User: The target is a FixH family protein from Peribacillus loiseleuriae.

Target sequence: MSKKIVLGVLISMMLVACQGKAQPEGEEVSSQLIPLTAVIKTEGVMESGTEMKLAVSVMQGSKTIEDADDVVFEVRRAGQDERKMLPAEYMAKGDYSSRYTFEEAGKYYVVVHVTANGLHVMPEKAIKIASK

Starting binder sequence: DEDEEEELVRRFLDYFYNNVREEFRYYKRYGEEEEYQRRYFKLFRYQLRRLQRADPRLRELLREIWRRFQEELEQ

Predicted starting complex, target first:
């Protein structure tokens, strides 16, 4: 069940070995070790039949990513397999968005696919859409 | 500080490997393993090669991670 424990042990052992005899290429390596971060925002009235905005803020460290290669929202209702793919448009300051009207009340999962700078992330956010 | 650099490397490798594993599991849930490989396999390989160039001391570590990752993806 916990494959994460095995990976953590292996990485720690290998990192100790990498402390070896050579100086690291410090600044260049450090600047290249920054994860891509995408945070989903939902804006507007969260009721069925009302258009709302699905947005994501994309960053690498403190740097906003204004030129992501691809940003697509994926929306599905809990308990269903059908997924809707919604390409997003760049807005400003690392924010990307798409507009969507949820036609039925219920619990939904929103995943955003972001590809930038040779990295890909797909965070998920659960939202609840109320009856109008 | 070497301890800080080791921590950064460890954190990034944990982030990267775990992130790709979770993404693959998501695509696998929908029977889309081949699409994941087609779209993102090159990105994963690119990142490992880039890290190798930036810090040659990571070469054997990254080869082992790549080998294990290929085995997991091809399951």
């Amino acid at each position: 069940m916990s494959k994460k424990i095995v990976l953590g042990v292996l990485i720690s052992m290998m990192l100790v070995a990498c402390q070896g005899k050579a100086q690291p290429e410090g600044e260049e390596v450090s600047s290249q070790l920054i994860p891509l971060t995408a945070v989903i925002k939902t804006e507007g009235v969260m009721e069925s039949g009302t258009e709302m905005k699905l947005a994501v803020s994309v960053m690498q460290g403190s740097k906003t990513i204004e030129d992501a290669d691809d940003v697509v929202f994926e929306v599905r209702r809990a308990g269903q397999d059908e997924r809707k793919m919604l390409p997003a448009e760049y807005m400003a300051k690392g924010d990307y968005s798409s507009r969507y009207t949820f036609e039925e009340a219920g619990k939904y999962y929103v995943v955003v696919h972001v590809t930038a700078n040779g990295l890909h992330v797909m965070p998920e956010k659960a939202i609840k859409i109320a009856s109008k | 500080d070497e301890d800080e650099e080791e921590e950064l490397v460890r954190r990034f490798l944990d982030y990267f490997y775990n992130n790709v594993r979770e993404e693959f599991r998501y695509y696998k849930r929908y029977g889309e393993e081949e699409e994941y490989q087609r779209r993102y396999f090159k990105l994963f390989r690119y990142q490992l090669r880039r890290l190798q160039r930036a810090d040659p001391r990571l070469r054997e570590l990254l080869r082992e991670i790549w080998r294990r990752f290929q085995e997991e993806l091809e399951q």

Reply: Every structure and binding outcome here is computed, not measured.

User: How does p.Glu5Asp + p.Glu6Asn + p.Glu23Lys + p.Tyr30Glu in the binder affect the favourability of binding?

Reply: Predicted favourability drops sharply. These helix 1 mutations leave no reliable pose. Glu5 and Glu6 contribute little in the starting design, but Glu23 hydrogen-bonds to target His120, and Tyr30 to target Arg76. Losing those partnerships may matter, though no mutation is isolated.

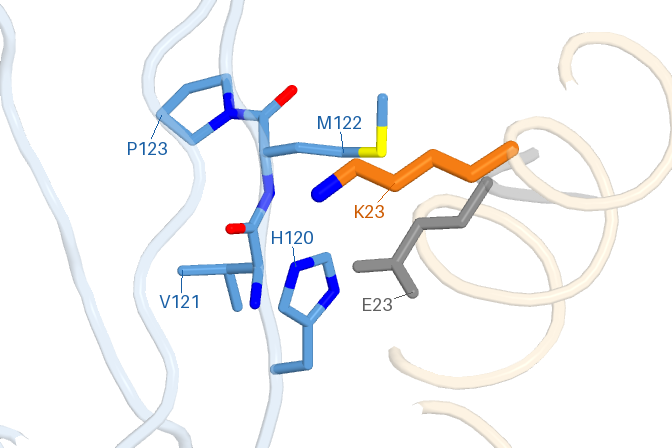
p.Glu23Lys near target His120, Val121, Met122 and Pro123, with the old side chain gray, the new orange and the target blue. Dashes in these pictures mark polar contacts in a single prediction; the discussion ignores those that don't recur across predictions.

User: Would p.Arg39Leu + p.Gln52Arg bind less well than the incumbent, our best design so far?

Reply: No, it is predicted to bind better and becomes the incumbent. In helix 2, Leu39 rests against target His120, where arginine has no lasting contact, while loop position 52 stays disengaged. As the pose shifts, binder Tyr46 gains target Asn117 and Gly118, and binder Tyr40 releases His120. Nonpolar packing against the histidine ring plausibly helps, but both mutations arrive together.

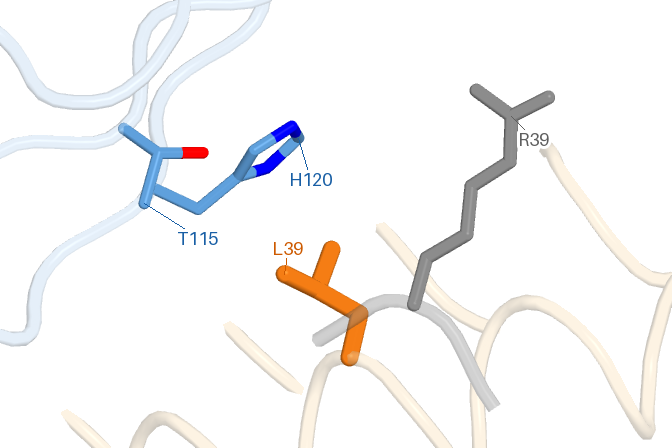
p.Arg39Leu beside target Thr115 and His120.

User: Is binding lost with p.Glu32Asp?

Reply: Yes, predicted binding declines steeply. This helix 2 residue keeps its salt bridge to target Arg83, but the binder shifts: Phe12 and Phe16 leave target Leu119, while Tyr15 gains it. The shorter acid may preserve the bridge at the expense of hydrophobic packing elsewhere.

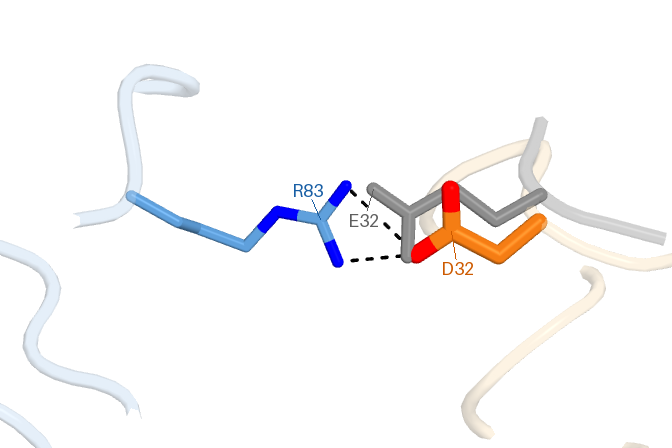
p.Glu32Asp beside target Arg83.

User: What does p.Glu5Met + p.Leu43Thr do to favourability?

Reply: It goes down in the prediction. Met5 in helix 1 only grazes the target. In helix 2, Leu43 covers target Gly118 and Leu119, whereas the smaller, more polar threonine reaches only Gly118. That lost hydrophobic contact is the likelier cause, despite new contacts elsewhere.

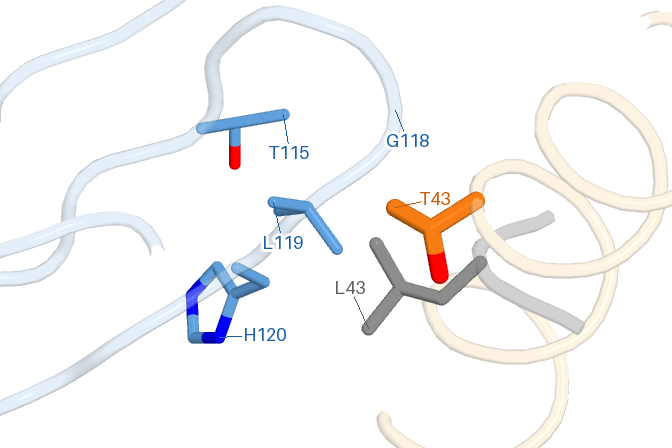
p.Leu43Thr near target Thr115, Gly118, Leu119 and His120.

User: Would p.Asp1Thr + p.Asn19Thr + p.Leu39Thr + p.Tyr46Thr bind less well?

Reply: No, about as well by prediction, so the incumbent stays. Position 1 remains free. Position 19 in helix 1 loses its hydrogen bond to the target His120 backbone, and positions 39 and 46 disengage. New contacts may compensate, including binder Phe12 with target Ile34 and binder Tyr26 with target Arg76.

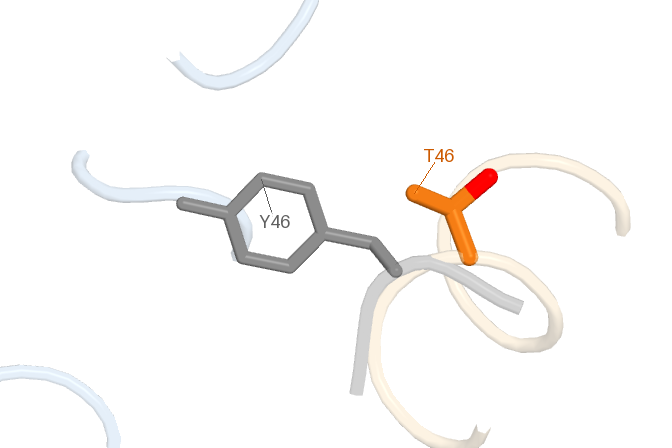
p.Tyr46Thr, with no target residue close enough to draw.

User: Does p.Glu23Arg + p.Tyr30Trp cost binding?

Reply: Yes, the predicted loss is large. Arg23 still touches target Met122 but gives up the hydrogen bond to His120. Trp30 lies against target Arg76, Asp81 and Arg83, without tyrosine's hydrogen bond to Arg76. Binder Asn19 also loses its backbone bond. Extra bulk seems a poor substitute for these polar contacts.

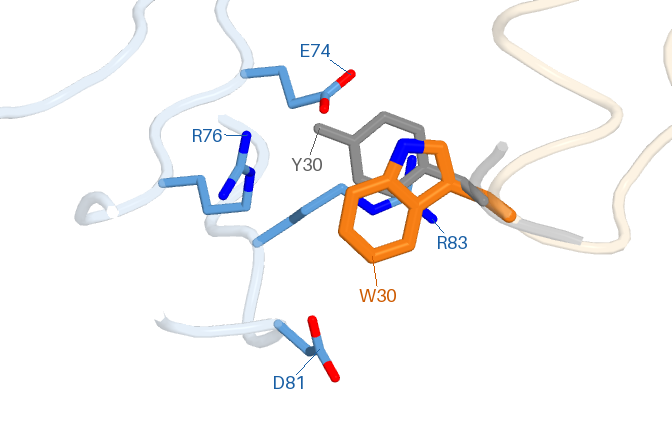
p.Tyr30Trp among target Glu74, Arg76, Asp81 and Arg83.

User: How does favourability respond to p.Glu23Asn?

Reply: It is predicted to rise, and this variant becomes the incumbent. Where glutamate bonds to target His120, the shorter, neutral Asn23 bonds to that residue's backbone, still touching Met122. Binder Tyr27 gains a hydrogen bond to His120, and binder Tyr15 packing with target Leu119. A compact amide probably lets helix 1 settle better against this strand.

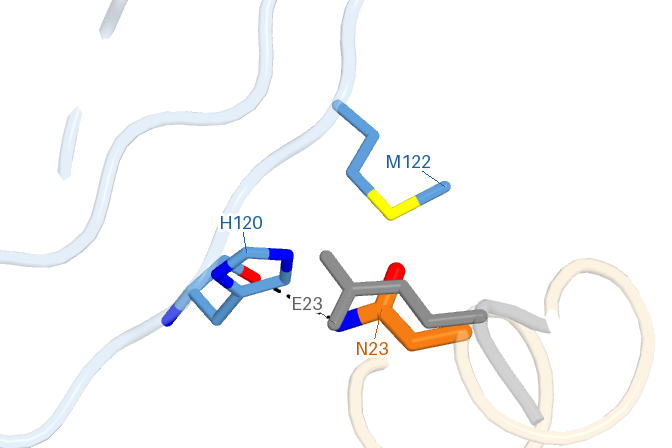
p.Glu23Asn beside target His120 and Met122.

User: Would p.Leu8Ile + p.Phe44Trp + p.Arg53Asn + p.Trp66Tyr bind less well than that?

Reply: No, the prediction improves, and all four mutations carry forward. Ile8 in helix 1 keeps target Leu33 but drops Ser30. Positions 44 in helix 2 and 66 in helix 3 both leave target Met13, and loop position 53 touches nothing either way. The pose shifts, but the contacts don't explain the gain.

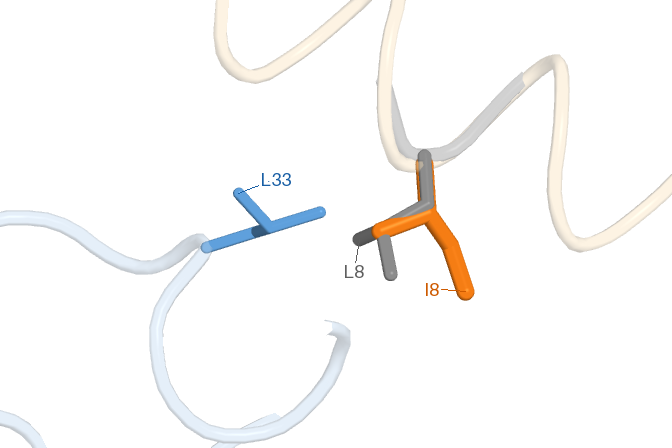
p.Leu8Ile beside target Leu33.

User: Is binding lost with p.Glu33Ala + p.Glu35Trp?

Reply: Yes, predicted binding falls sharply, with no dependable pose. Neither helix 2 glutamate steadily touches the target in the incumbent, so lost contacts offer no explanation. An effect on the binder's own shape or charge is possible.

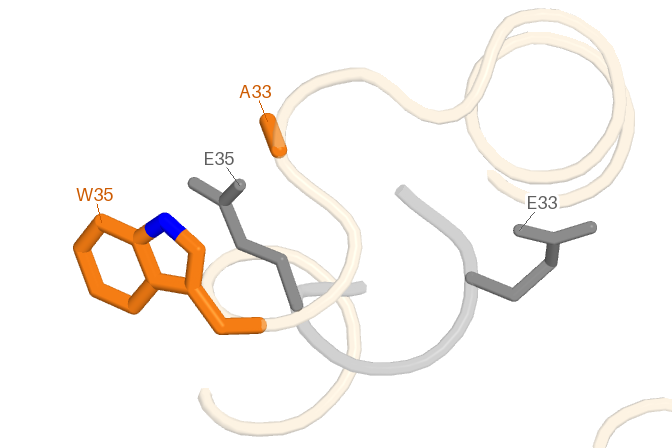
p.Glu33Ala and p.Glu35Trp, with no target residue within drawing range.

User: How does p.Arg11Glu + p.Phe12Leu + p.Tyr15His + p.Leu43Asp affect favourability?

Reply: It plunges in the prediction, and the pose is uncertain. Arg11 has no steady partner, but the incumbent's Phe12 covers target Leu33, Ile34 and Leu119, and its Tyr15 covers Pro35 and Leu119. Shrinking both helix 1 aromatics while putting a charge at position 43, also beside Leu119, probably disrupts this hydrophobic cluster.

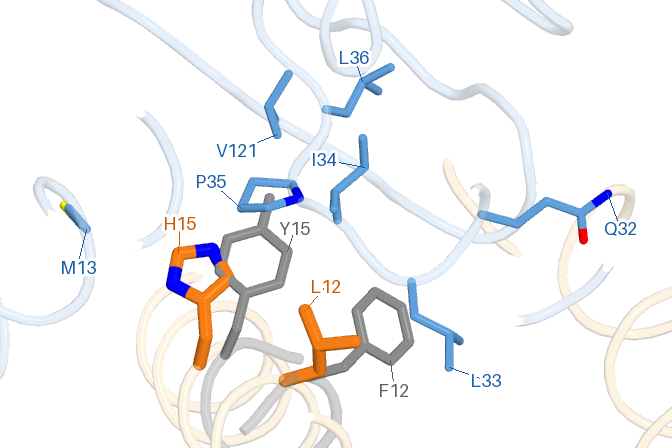
p.Phe12Leu and p.Tyr15His near target Gln32, Leu33, Ile34, Pro35 and Leu36.

User: Would p.Arg11Glu + p.Asn19Arg + p.Asn23Met + p.Leu39Gly bind less well?

Reply: Yes, far less well by prediction, again without a trustworthy pose. In the incumbent, Asn19 and Asn23 bond to the target His120 backbone, and Leu39 leans on that residue. Longer side chains may crowd the strand, while glycine removes packing and can destabilize a helix. The individual effects can't be separated.

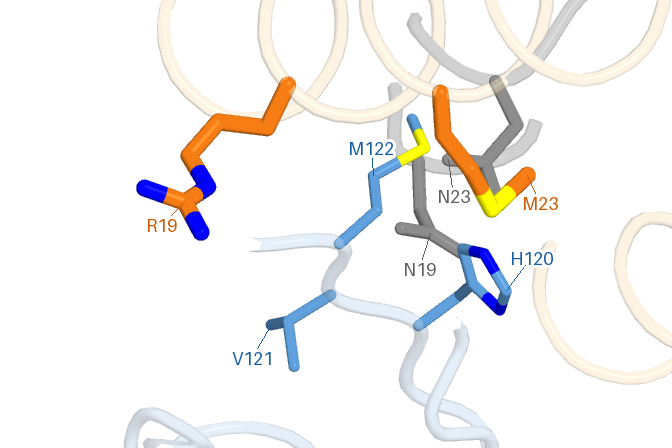
p.Asn19Arg and p.Asn23Met near target His120, Val121 and Met122.

User: Does binding suffer with p.Tyr15Phe?

Reply: Yes, predicted binding declines. The ring still meets target Pro35 and Leu119, but without the hydroxyl there is no hydrogen bond to the target Leu36 backbone. This single mutation suggests that the bond itself is valuable.

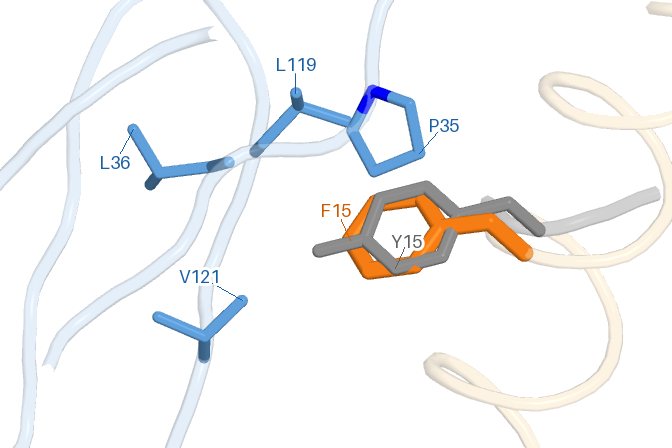
p.Tyr15Phe among target Pro35, Leu36, Leu119 and Val121.

User: How is favourability affected by p.Leu39Met?

Reply: Predicted favourability is essentially unchanged, so Leu39 stays. Methionine sits against target His120 as leucine does, and either nonpolar chain seems adequate. Added packing from binder Arg50 and Leu51 around target Gln32 and Leu33 brings no clear benefit.

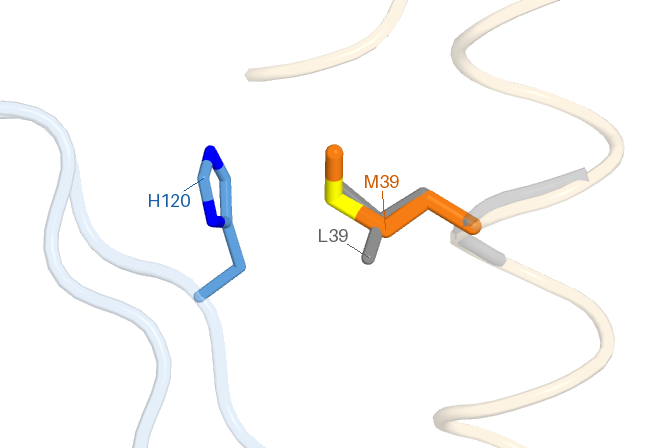
p.Leu39Met beside target His120.

User: Would p.Ile8Phe + p.Phe16Ser + p.Tyr46Ser + p.Arg50Gln bind less well?

Reply: Yes, it is expected to bind much less well. Phe8 adds target Ser30, but Ser16 in helix 1 abandons target Leu119, as does binder Tyr15. In helix 2, Ser46 loses target Asn117 and Gly118, and Gln50 lacks arginine's bonds to the target Gln32 and Asn117 backbones. An earlier variant tolerates losing Tyr46, so positions 16 and 50 are stronger suspects.

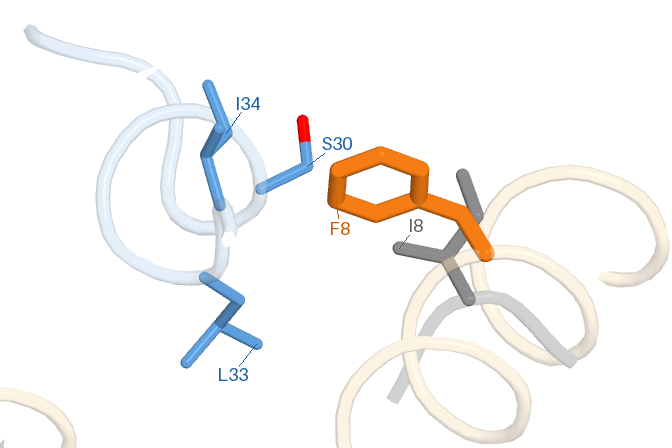
p.Ile8Phe near target Ser30, Leu33 and Ile34.

User: Is binding lost with p.Glu32Asp + p.Glu35Trp?

Reply: No, predicted binding is preserved, and the incumbent stays. Asp32 keeps the salt bridge to target Arg83, and Trp35 finds no steady partner. Each mutation appears in a much poorer variant above, so their effects seem to depend on the surrounding sequence.

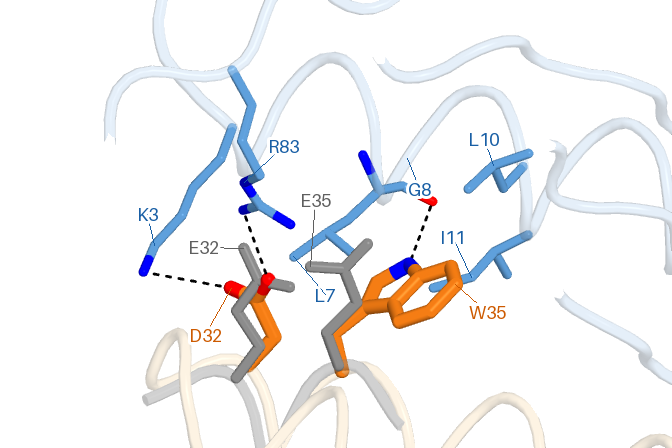
p.Glu32Asp and p.Glu35Trp with target Lys3, Leu7, Gly8, Leu10, Ile11 and Arg83.

User: What happens to favourability with p.Glu32Tyr?

Reply: It is predicted to go down. Neutral tyrosine cannot form the salt bridge to target Arg83 and makes no lasting contact in its place, which suggests that the negative charge is useful here.

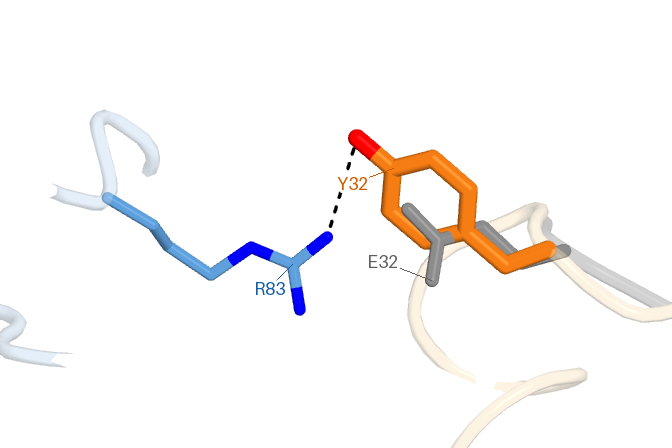
p.Glu32Tyr near target Arg83.

User: Would p.Ile8Leu + p.Val9Met + p.Glu32Asp + p.Trp44Phe bind less well?

Reply: Yes, less well by prediction. Leu8 retains target Leu33, its neighbour Met9 touches that residue more than valine does, Asp32 keeps the bridge, and position 44 stays disengaged. The pose shifts, but these contacts don't account for the decline.

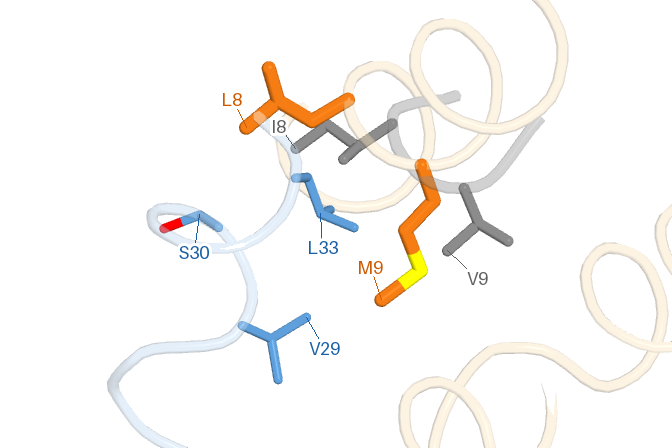
p.Ile8Leu and p.Val9Met near target Val29, Ser30 and Leu33.

User: Which design comes out best, and what does this target want?

Reply: The best carries p.Leu8Ile + p.Glu23Asn + p.Arg39Leu + p.Phe44Trp + p.Gln52Arg + p.Arg53Asn + p.Trp66Tyr. It is predicted to bind far better than the start, with a confidently modelled interface.

Its sequence: DEDEEEEIVRRFLDYFYNNVRENFRYYKRYGEEEEYQRLYFKLWRYQLRRLRNADPRLRELLREIYRRFQEELEQ

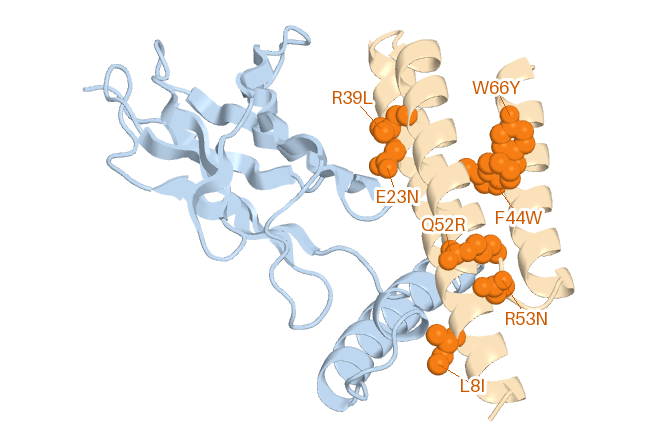
The whole final complex, target pale blue and binder pale orange, with side chains that differ from the start as orange spheres.

The predictions favor hydrophobic binder residues over target Leu33, Ile34, Pro35 and Leu119: Ile8, the aromatics Phe12, Tyr15 and Phe16, and Leu43. Tyrosine is preferred to phenylalanine at 15, apparently for its backbone hydrogen bond.

Around target His120, they favor asparagine at binder position 23, supported by Asn19 and Tyr27, with leucine or methionine at 39. Binder Tyr26 and Tyr30 supply hydrogen bonds to target Glu74 and Arg76, and binder Gln47 and Arg50 bond to the target backbone. Target Arg83 suits an acid at binder position 32, with glutamate more dependable than aspartate.

The predictions argue against removing that charge or the Tyr15 hydroxyl. Less certainly, since those mutations come in groups, they disfavor long side chains such as lysine, arginine or methionine at 23, replacing Tyr30, and small or charged residues at 16 and 43.